Q: Which surface of the target does this minibinder cover?

A: The target is Mll5475 protein from Hyphomicrobiales. The 70-residue, three-helix binder lies across a patch of helices and loops drawn from the target's N-terminal, middle and C-terminal regions. Every structure and every effect on binding described here is predicted by computation, not measured.

Q: These are the starting sequences.

Target: MESSDADYLYARTSPALLAVHASERAASEFETAMSGDAERWFFAITDMHQALTAALVETLSGTAGIGALTERNQKQWLGHFNHTPGCQPPNQYRIVEFETLVDRAVDVANVHNMHGTLKLTEAESRDILRLNEFRNDLAHVKPRGWSLEIAGLPRIFGAAANAMRQLFDMAPLRLHLDDDQIQRADKAITLIANRMAAVSSARVD

Binder: GLDLDKLTKEDLKLARKFFRTARFANPGKPNPADKKEVEESKKIAKEIIKKTKNKELKAIMKFKLFMLEY

This is the structural model for those sequences.
Amino acid sequence: MESSDADYLYARTSPALLAVHASERAASEFETAMSGDAERWFFAITDMHQALTAALVETLSGTAGIGALTERNQKQWLGHFNHTPGCQPPNQYRIVEFETLVDRAVDVANVHNMHGTLKLTEAESRDILRLNEFRNDLAHVKPRGWSLEIAGLPRIFGAAANAMRQLFDMAPLRLHLDDDQIQRADKAITLIANRMAAVSSARVD
Amino acid sequence: GLDLDKLTKEDLKLARKFFRTARFANPGKPNPADKKEVEESKKIAKEIIKKTKNKELKAIMKFKLFMLEY
């Protein structure tokens, strides 16, 4: 990053960079949660959801950069690109909700999937959407305690890791990242996948 | 879609350089640091358009250049 001294007032990121960092944080929090520190599940959920969202946004954006946007926002950007009379230049990117990102990513007919389609079983799709539900519940802190059902979370994180591996194999993320960043994400994703296998193998008696 | 395995090594090197630079190129933003990345991204895109034999990469770079001049 090459900036003037005044520009050091700005932190910089992108969906691809965020996907790497959030994957690393998710793997770290997941490992701690699996080791018995159950409160870390709250952070693991948030980080994993952030990693998936960022990876989905990057892979869906496509050449025009609009594949993750609401339909209205897509029309605004397309009108601008085509110089349509009456269209205002867009000044923001309005990302669709997580469920729609997943729906678009798995849709073989989606024109923004020309780099590859996310392939999930029905069970994996449900698990990834359950992750989104958990994250949404956590986003609104309430003036009372609450209990988190954690029995299914390892399976959910396994499904998320599978989705992340597929997304990191797609051109958008591989073009936006250097080999070290791709390796960092792969290490994080693999840690989650292998921890599930290790739990099964460590079962005693 | 763009098949990275069909790019020459030079095309792939330049394409990755473009995308790593352009991720901070926000031409509508008032952040002065982004102006430097916008200009560098335009330069790289023009080089790719001039040099590449890959029709898909060329089309992508032309569209990205158009967006950077937005």

Each design is compared with its parent, the best binder up to that point. What does p.Met67Arg do in binder helix 3?

A: It is predicted to leave the stability of the complex about the same. Met67 rests against target Ala64 and Phe81. Arginine keeps both contacts, plausibly through its aliphatic stem, and adds a hydrogen bond to the Ala64 backbone that brings no evident benefit. The parent keeps methionine.

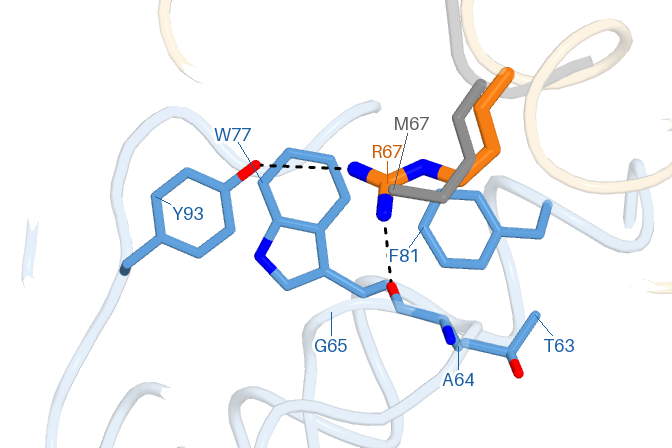
The p.Met67Arg site with target Ala64, Trp77 and Phe81, showing the old side chain in gray, the new one in orange and target residues in blue. Throughout, dashed lines are the polar contacts of just the one model drawn; the text follows the consensus of the predictions, so the two can differ.

Q: What about p.Arg20Tyr, in helix 1?

A: Predicted stability hardly moves. Arg20 hydrogen-bonds to the backbone of target Leu177 and lies against Asp178, whereas tyrosine meets target Met1. Binder Arg23 also rearranges, leaving target Leu17 and forming a salt bridge with Glu58. These exchanges may cancel, and the parent is unchanged.

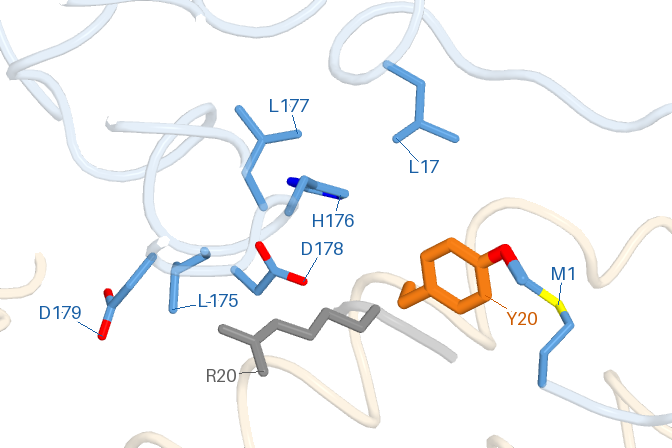
The p.Arg20Tyr site with target Met1, Leu177 and Asp178.

Q: How does p.Lys29Met fare, in the loop after helix 1?

A: It is predicted to stabilize the complex. Lys29 has no lasting contact with the target, while methionine settles against target Tyr93. A flexible, nonpolar side chain suits an aromatic ring, which may outweigh the loss of the salt bridge between binder Asp34 and target Arg12. This design becomes the parent.

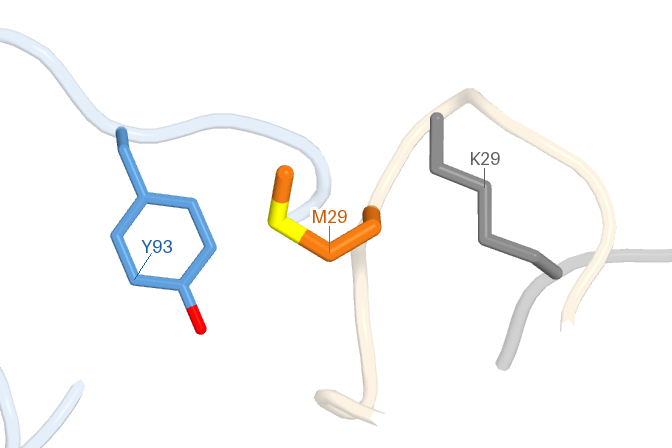
The p.Lys29Met site beside target Tyr93, with the old binder superimposed on the new pose.

Q: And p.Tyr70Ala, at the binder's C-terminus?

A: The prediction is essentially neutral. In this parent Tyr70 leans on target His80, while alanine only grazes His80, Phe81 and His83. Elsewhere, binder Arg23 gains contact with target Ser14. The tyrosine ring seems dispensable, but removing it offers no advantage, so it stays.

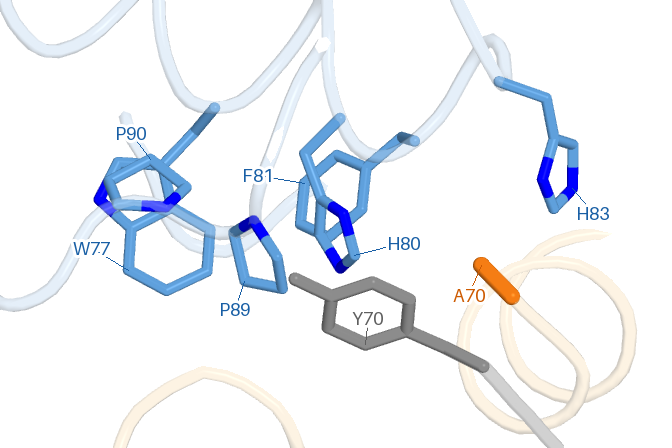
The p.Tyr70Ala site with target His80, Phe81 and His83.

Q: What happens with p.Arg23Leu in helix 1 and p.Lys64His in helix 3 together?

A: The pair is predicted to destabilize the complex greatly and is dropped. In the parent, Arg23 touches target Leu17 and hydrogen-bonds to the His176 backbone, while binder Lys64 lies against target Thr63 and bonds to its backbone. Leucine's side chain cannot donate a hydrogen bond, and histidine has less reach than lysine, so both links may suffer. However, neither new residue can be placed reliably, and neither can be blamed alone.

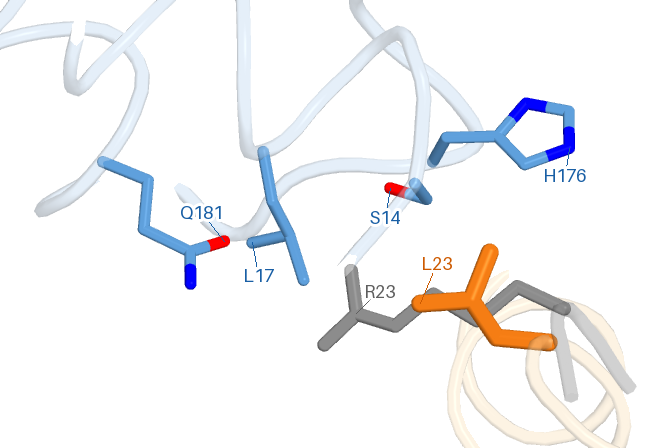
The p.Arg23Leu site with target Ser14, Leu17 and His176.

Q: What does p.Met67Leu do?

A: It makes no appreciable difference to predicted stability. Leucine sits against target Phe81 just as methionine does in this parent. Since arginine is also tolerated, the site appears to accept various side chains that offer some aliphatic surface. Met67 is retained.

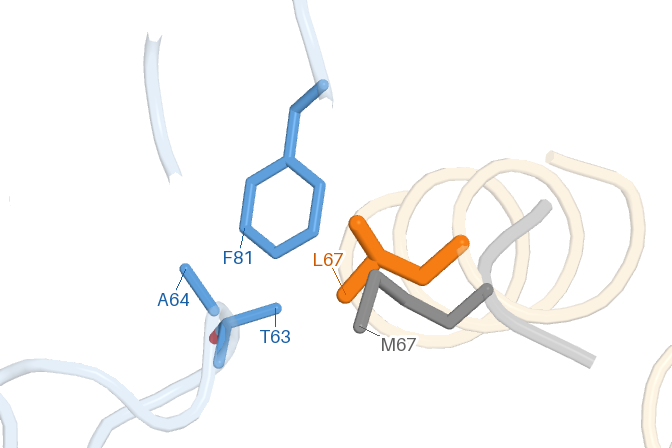
The p.Met67Leu site with target Thr63, Ala64 and Phe81.

Q: And p.Arg20Gln?

A: The complex is predicted to be stabilized. In the current parent, unlike the starting binder, Arg20 holds no steady contact. Glutamine fits against target His176 and Leu177, and hydrogen-bonds to both the Leu177 backbone and Asp178. Its shorter, neutral side chain seems well matched to this polar edge. Binder Arg23 and Tyr70 also pick up target Ser14 and His83, respectively, while binder Gly1 loses a backbone hydrogen bond with target Met114. Gln20 joins Met29 in the parent.

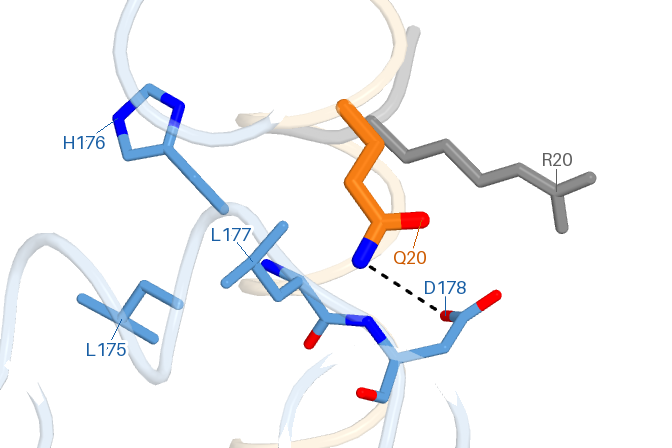
The p.Arg20Gln site with target His176, Leu177 and Asp178.

Q: How does p.Gln20Asn compare?

A: It is predicted to destabilize the complex. Asparagine carries the same amide on a chain one methylene shorter, and it merely brushes target Leu175, His176 and Leu177. Glutamine's hydrogen bonds disappear, as does the contact of binder Arg23 with target Ser14. Reach therefore seems to matter along with chemistry, and Gln20 stays.

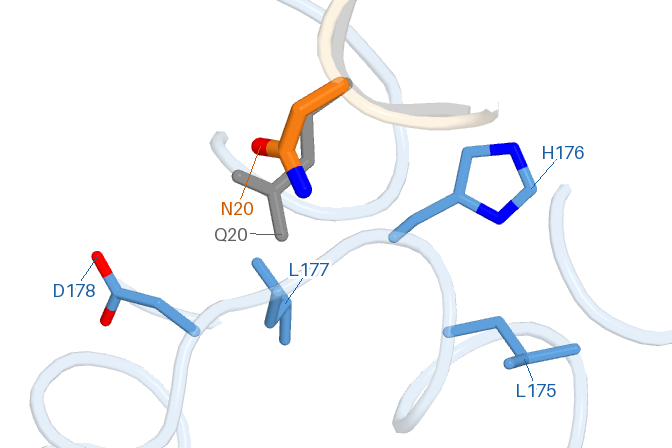
The p.Gln20Asn site with target Leu175 through Asp178.

Q: What about p.Leu4Lys, in the binder's N-terminal loop?

A: A large destabilization is predicted. Leu4 nestles against target Ala171, Arg174 and Leu175. Lysine keeps only the Arg174 contact and brings its own positive charge close to that residue's. Lost hydrophobic packing and charge repulsion probably both contribute, and the parent keeps leucine.

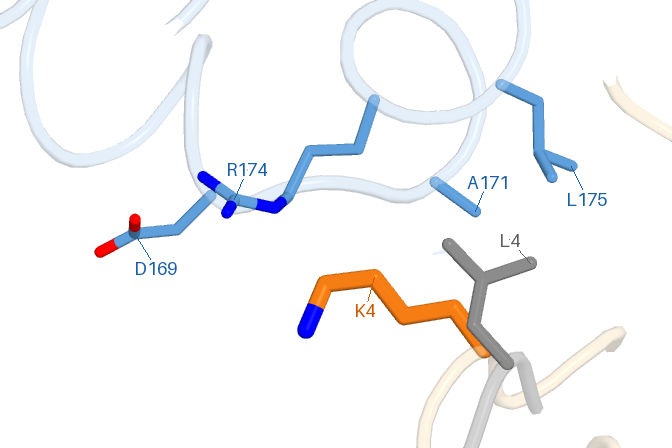
The p.Leu4Lys site with target Ala171, Arg174 and Leu175.

Q: What is the effect of p.Ala15Val, in helix 1?

A: It is predicted to destabilize the complex and is not kept. Alanine scarcely reaches target Leu175, and valine makes fuller contact with it. Yet binder Gln20 loses its hydrogen bond to target Asp178, and binder Arg23 leaves target Ser14. The bulkier, beta-branched valine, less suited to a helix than alanine, may disturb how helix 1 sits.

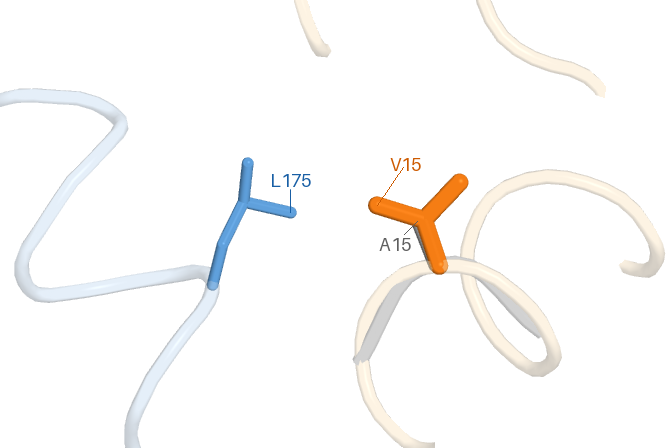
The p.Ala15Val site with target Leu175.

Q: And p.Phe19Ile, one turn along?

A: This substitution is predicted to destabilize the complex severely. The Phe19 ring lies against target Leu175 and His176. Isoleucine is also hydrophobic, but it may be unable to replace that broad, flat surface. Its modelled position is too uncertain to confirm the explanation. Phe19 remains.

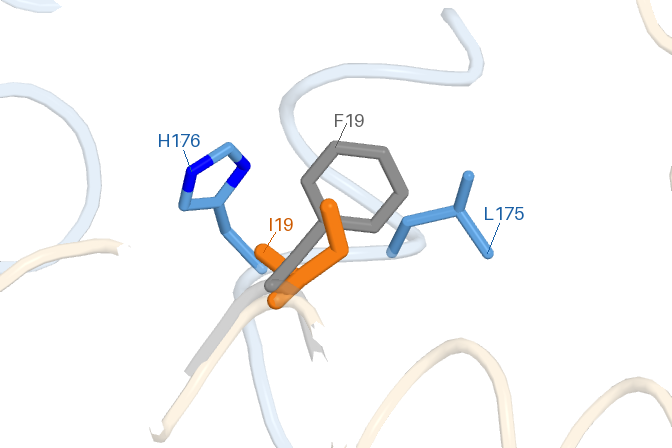
The p.Phe19Ile site with target Leu175 and His176.

Q: What does p.Arg23Gln do?

A: It is predicted to stabilize the complex. Arg23 touches target Ser14 and Leu17 and bonds to the His176 backbone. Glutamine preserves that bond, lies against Ser14 and His176, and adds a hydrogen bond to Ser14. Its amide can both donate and accept, which may help it bridge these two target segments. Meanwhile, binder Phe24 takes up target Leu17, and binder Gly1 regains target Met114. Binder Gln20 now touches target Asp178 without hydrogen-bonding to it, and binder Tyr70 leaves target His83. Gln23 is carried forward.

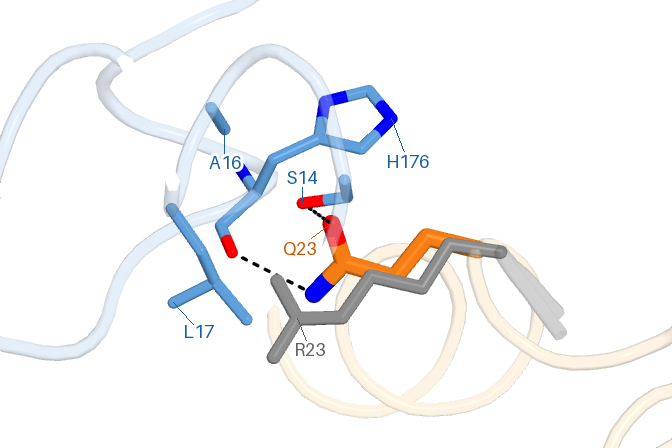
The p.Arg23Gln site with target Ser14, Leu17 and His176.

Q: How do p.Phe66Met in helix 3 and p.Tyr70Leu fare together?

A: Together they are predicted to stabilize the complex, and both enter the parent. Met66 largely gives up the contact that Phe66 makes with target Phe81. Leu70 lacks tyrosine's hydrogen bond to target His80 but lies against both His80 and Phe81. Farther away, binder Met29 renews contact with target Tyr93, and binder Ala33 meets target Tyr10 and bonds through its backbone to Arg12. Binder Gly1, Ile60 and Phe63 lose contacts with target Met114, Thr63 and Phe81, respectively. The binder may be settling differently overall, and neither substitution can be credited separately.

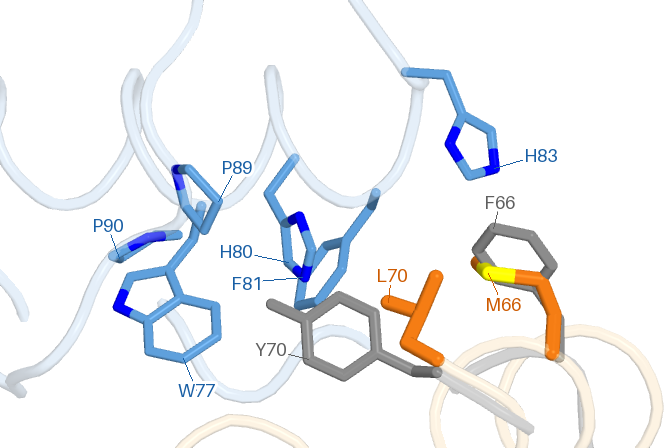
The p.Tyr70Leu and p.Phe66Met sites with target Trp77, His80 and Phe81.

Q: What about p.Gln20Phe combined with p.Glu37Pro, in helix 2?

A: Strong destabilization is predicted, so neither is kept. Phe20 only skims target Leu175, His176 and Gln181, losing glutamine's close fit and its bond to the Leu177 backbone. Pro37 removes the salt bridge from Glu37 to target Arg12 and may distort helix 2, where binder Ala33 loses its hold on target Tyr10 and Arg12. Either substitution, or both, could be responsible.

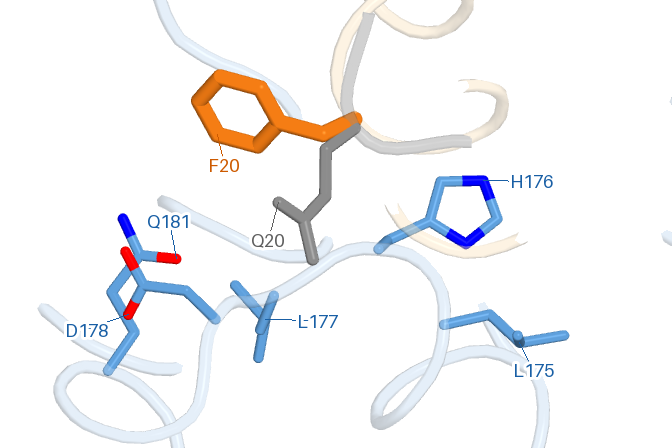
The p.Gln20Phe site with target Leu175 through Asp178 and Gln181.

Q: And p.Leu12Ile, in helix 1?

A: It is predicted to destabilize the complex, and Leu12 stays. Both side chains make only marginal contact with target Leu175, so local contacts do not explain the result. Although binder Leu4 gains target Arg174, binder Gln20 and Phe24 lose target Asp178 and Leu17, and binder Gln23 loses its bond to the target His176 backbone. As at position 15, beta-branching may unsettle the helix.

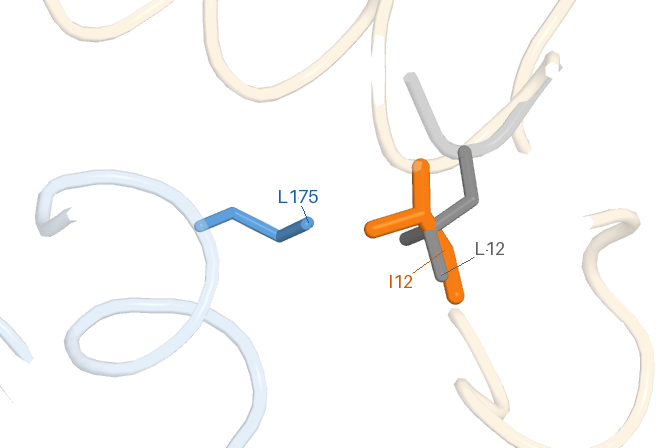
The p.Leu12Ile site with target Leu175.

Q: What does p.Leu70Phe do?

A: Predicted stability is much the same. Leucine touches target His80 and Phe81, while phenylalanine touches only His80. Like the alanine design, this suggests a tolerant position. The parent keeps Leu70.

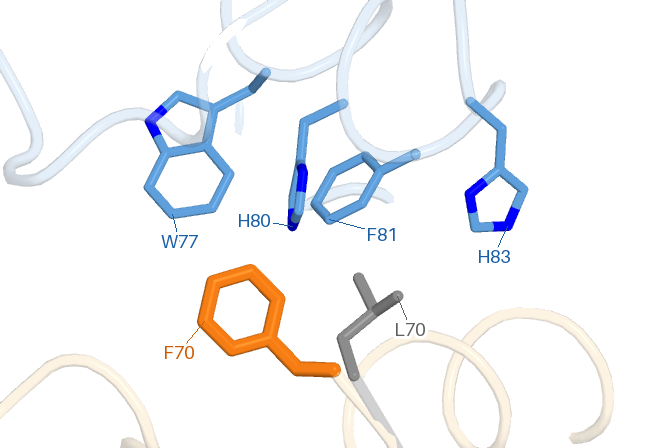
The p.Leu70Phe site with target His80 and Phe81.

Q: Which design is best overall?

A: The one carrying p.Arg20Gln, p.Arg23Gln, p.Lys29Met, p.Phe66Met and p.Tyr70Leu. It is predicted to form a far more stable complex than the starting binder, and its interface is modelled with confidence.

Its sequence is: GLDLDKLTKEDLKLARKFFQTAQFANPGMPNPADKKEVEESKKIAKEIIKKTKNKELKAIMKFKLMMLEL

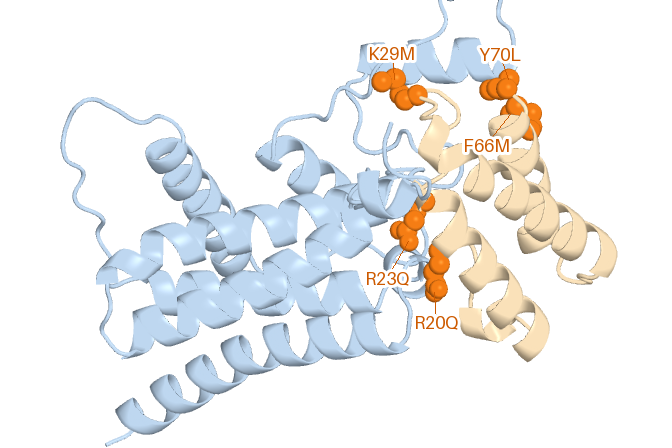
The whole final complex, with the target in pale blue, the binder in pale orange and the side chains that differ from the start as orange spheres.

Q: What does this target want from a binder?

A: The predictions favor a helix 1 seated closely against target residues 174 to 179. On the binder, that means an aromatic Phe19 against target Leu175 and His176, with a nonpolar Leu4 alongside. It also means glutamines at positions 20 and 23, whose amides reach the target backbone and, from position 23, target Ser14. Binder Arg16 bonds to the same stretch of backbone and pairs with target Asp179, though no design tests it.

Around that core, they favor a nonpolar Met29 against target Tyr93. Binder Asp34 and Glu37 offer negative charge to target Arg12, but their separate contributions are unknown. Near target His80 and Phe81, binder Met66 and Leu70 are favored as a pair, while positions 67 and 70 each tolerate several side chains.

The predictions disfavor a positive charge at binder position 4, a shorter amide at 20, and beta-branched residues at 12, 15 and 19. They also disfavor pairing Leu23 with His64 or Phe20 with Pro37, both of which replace side chains that make polar links to the target.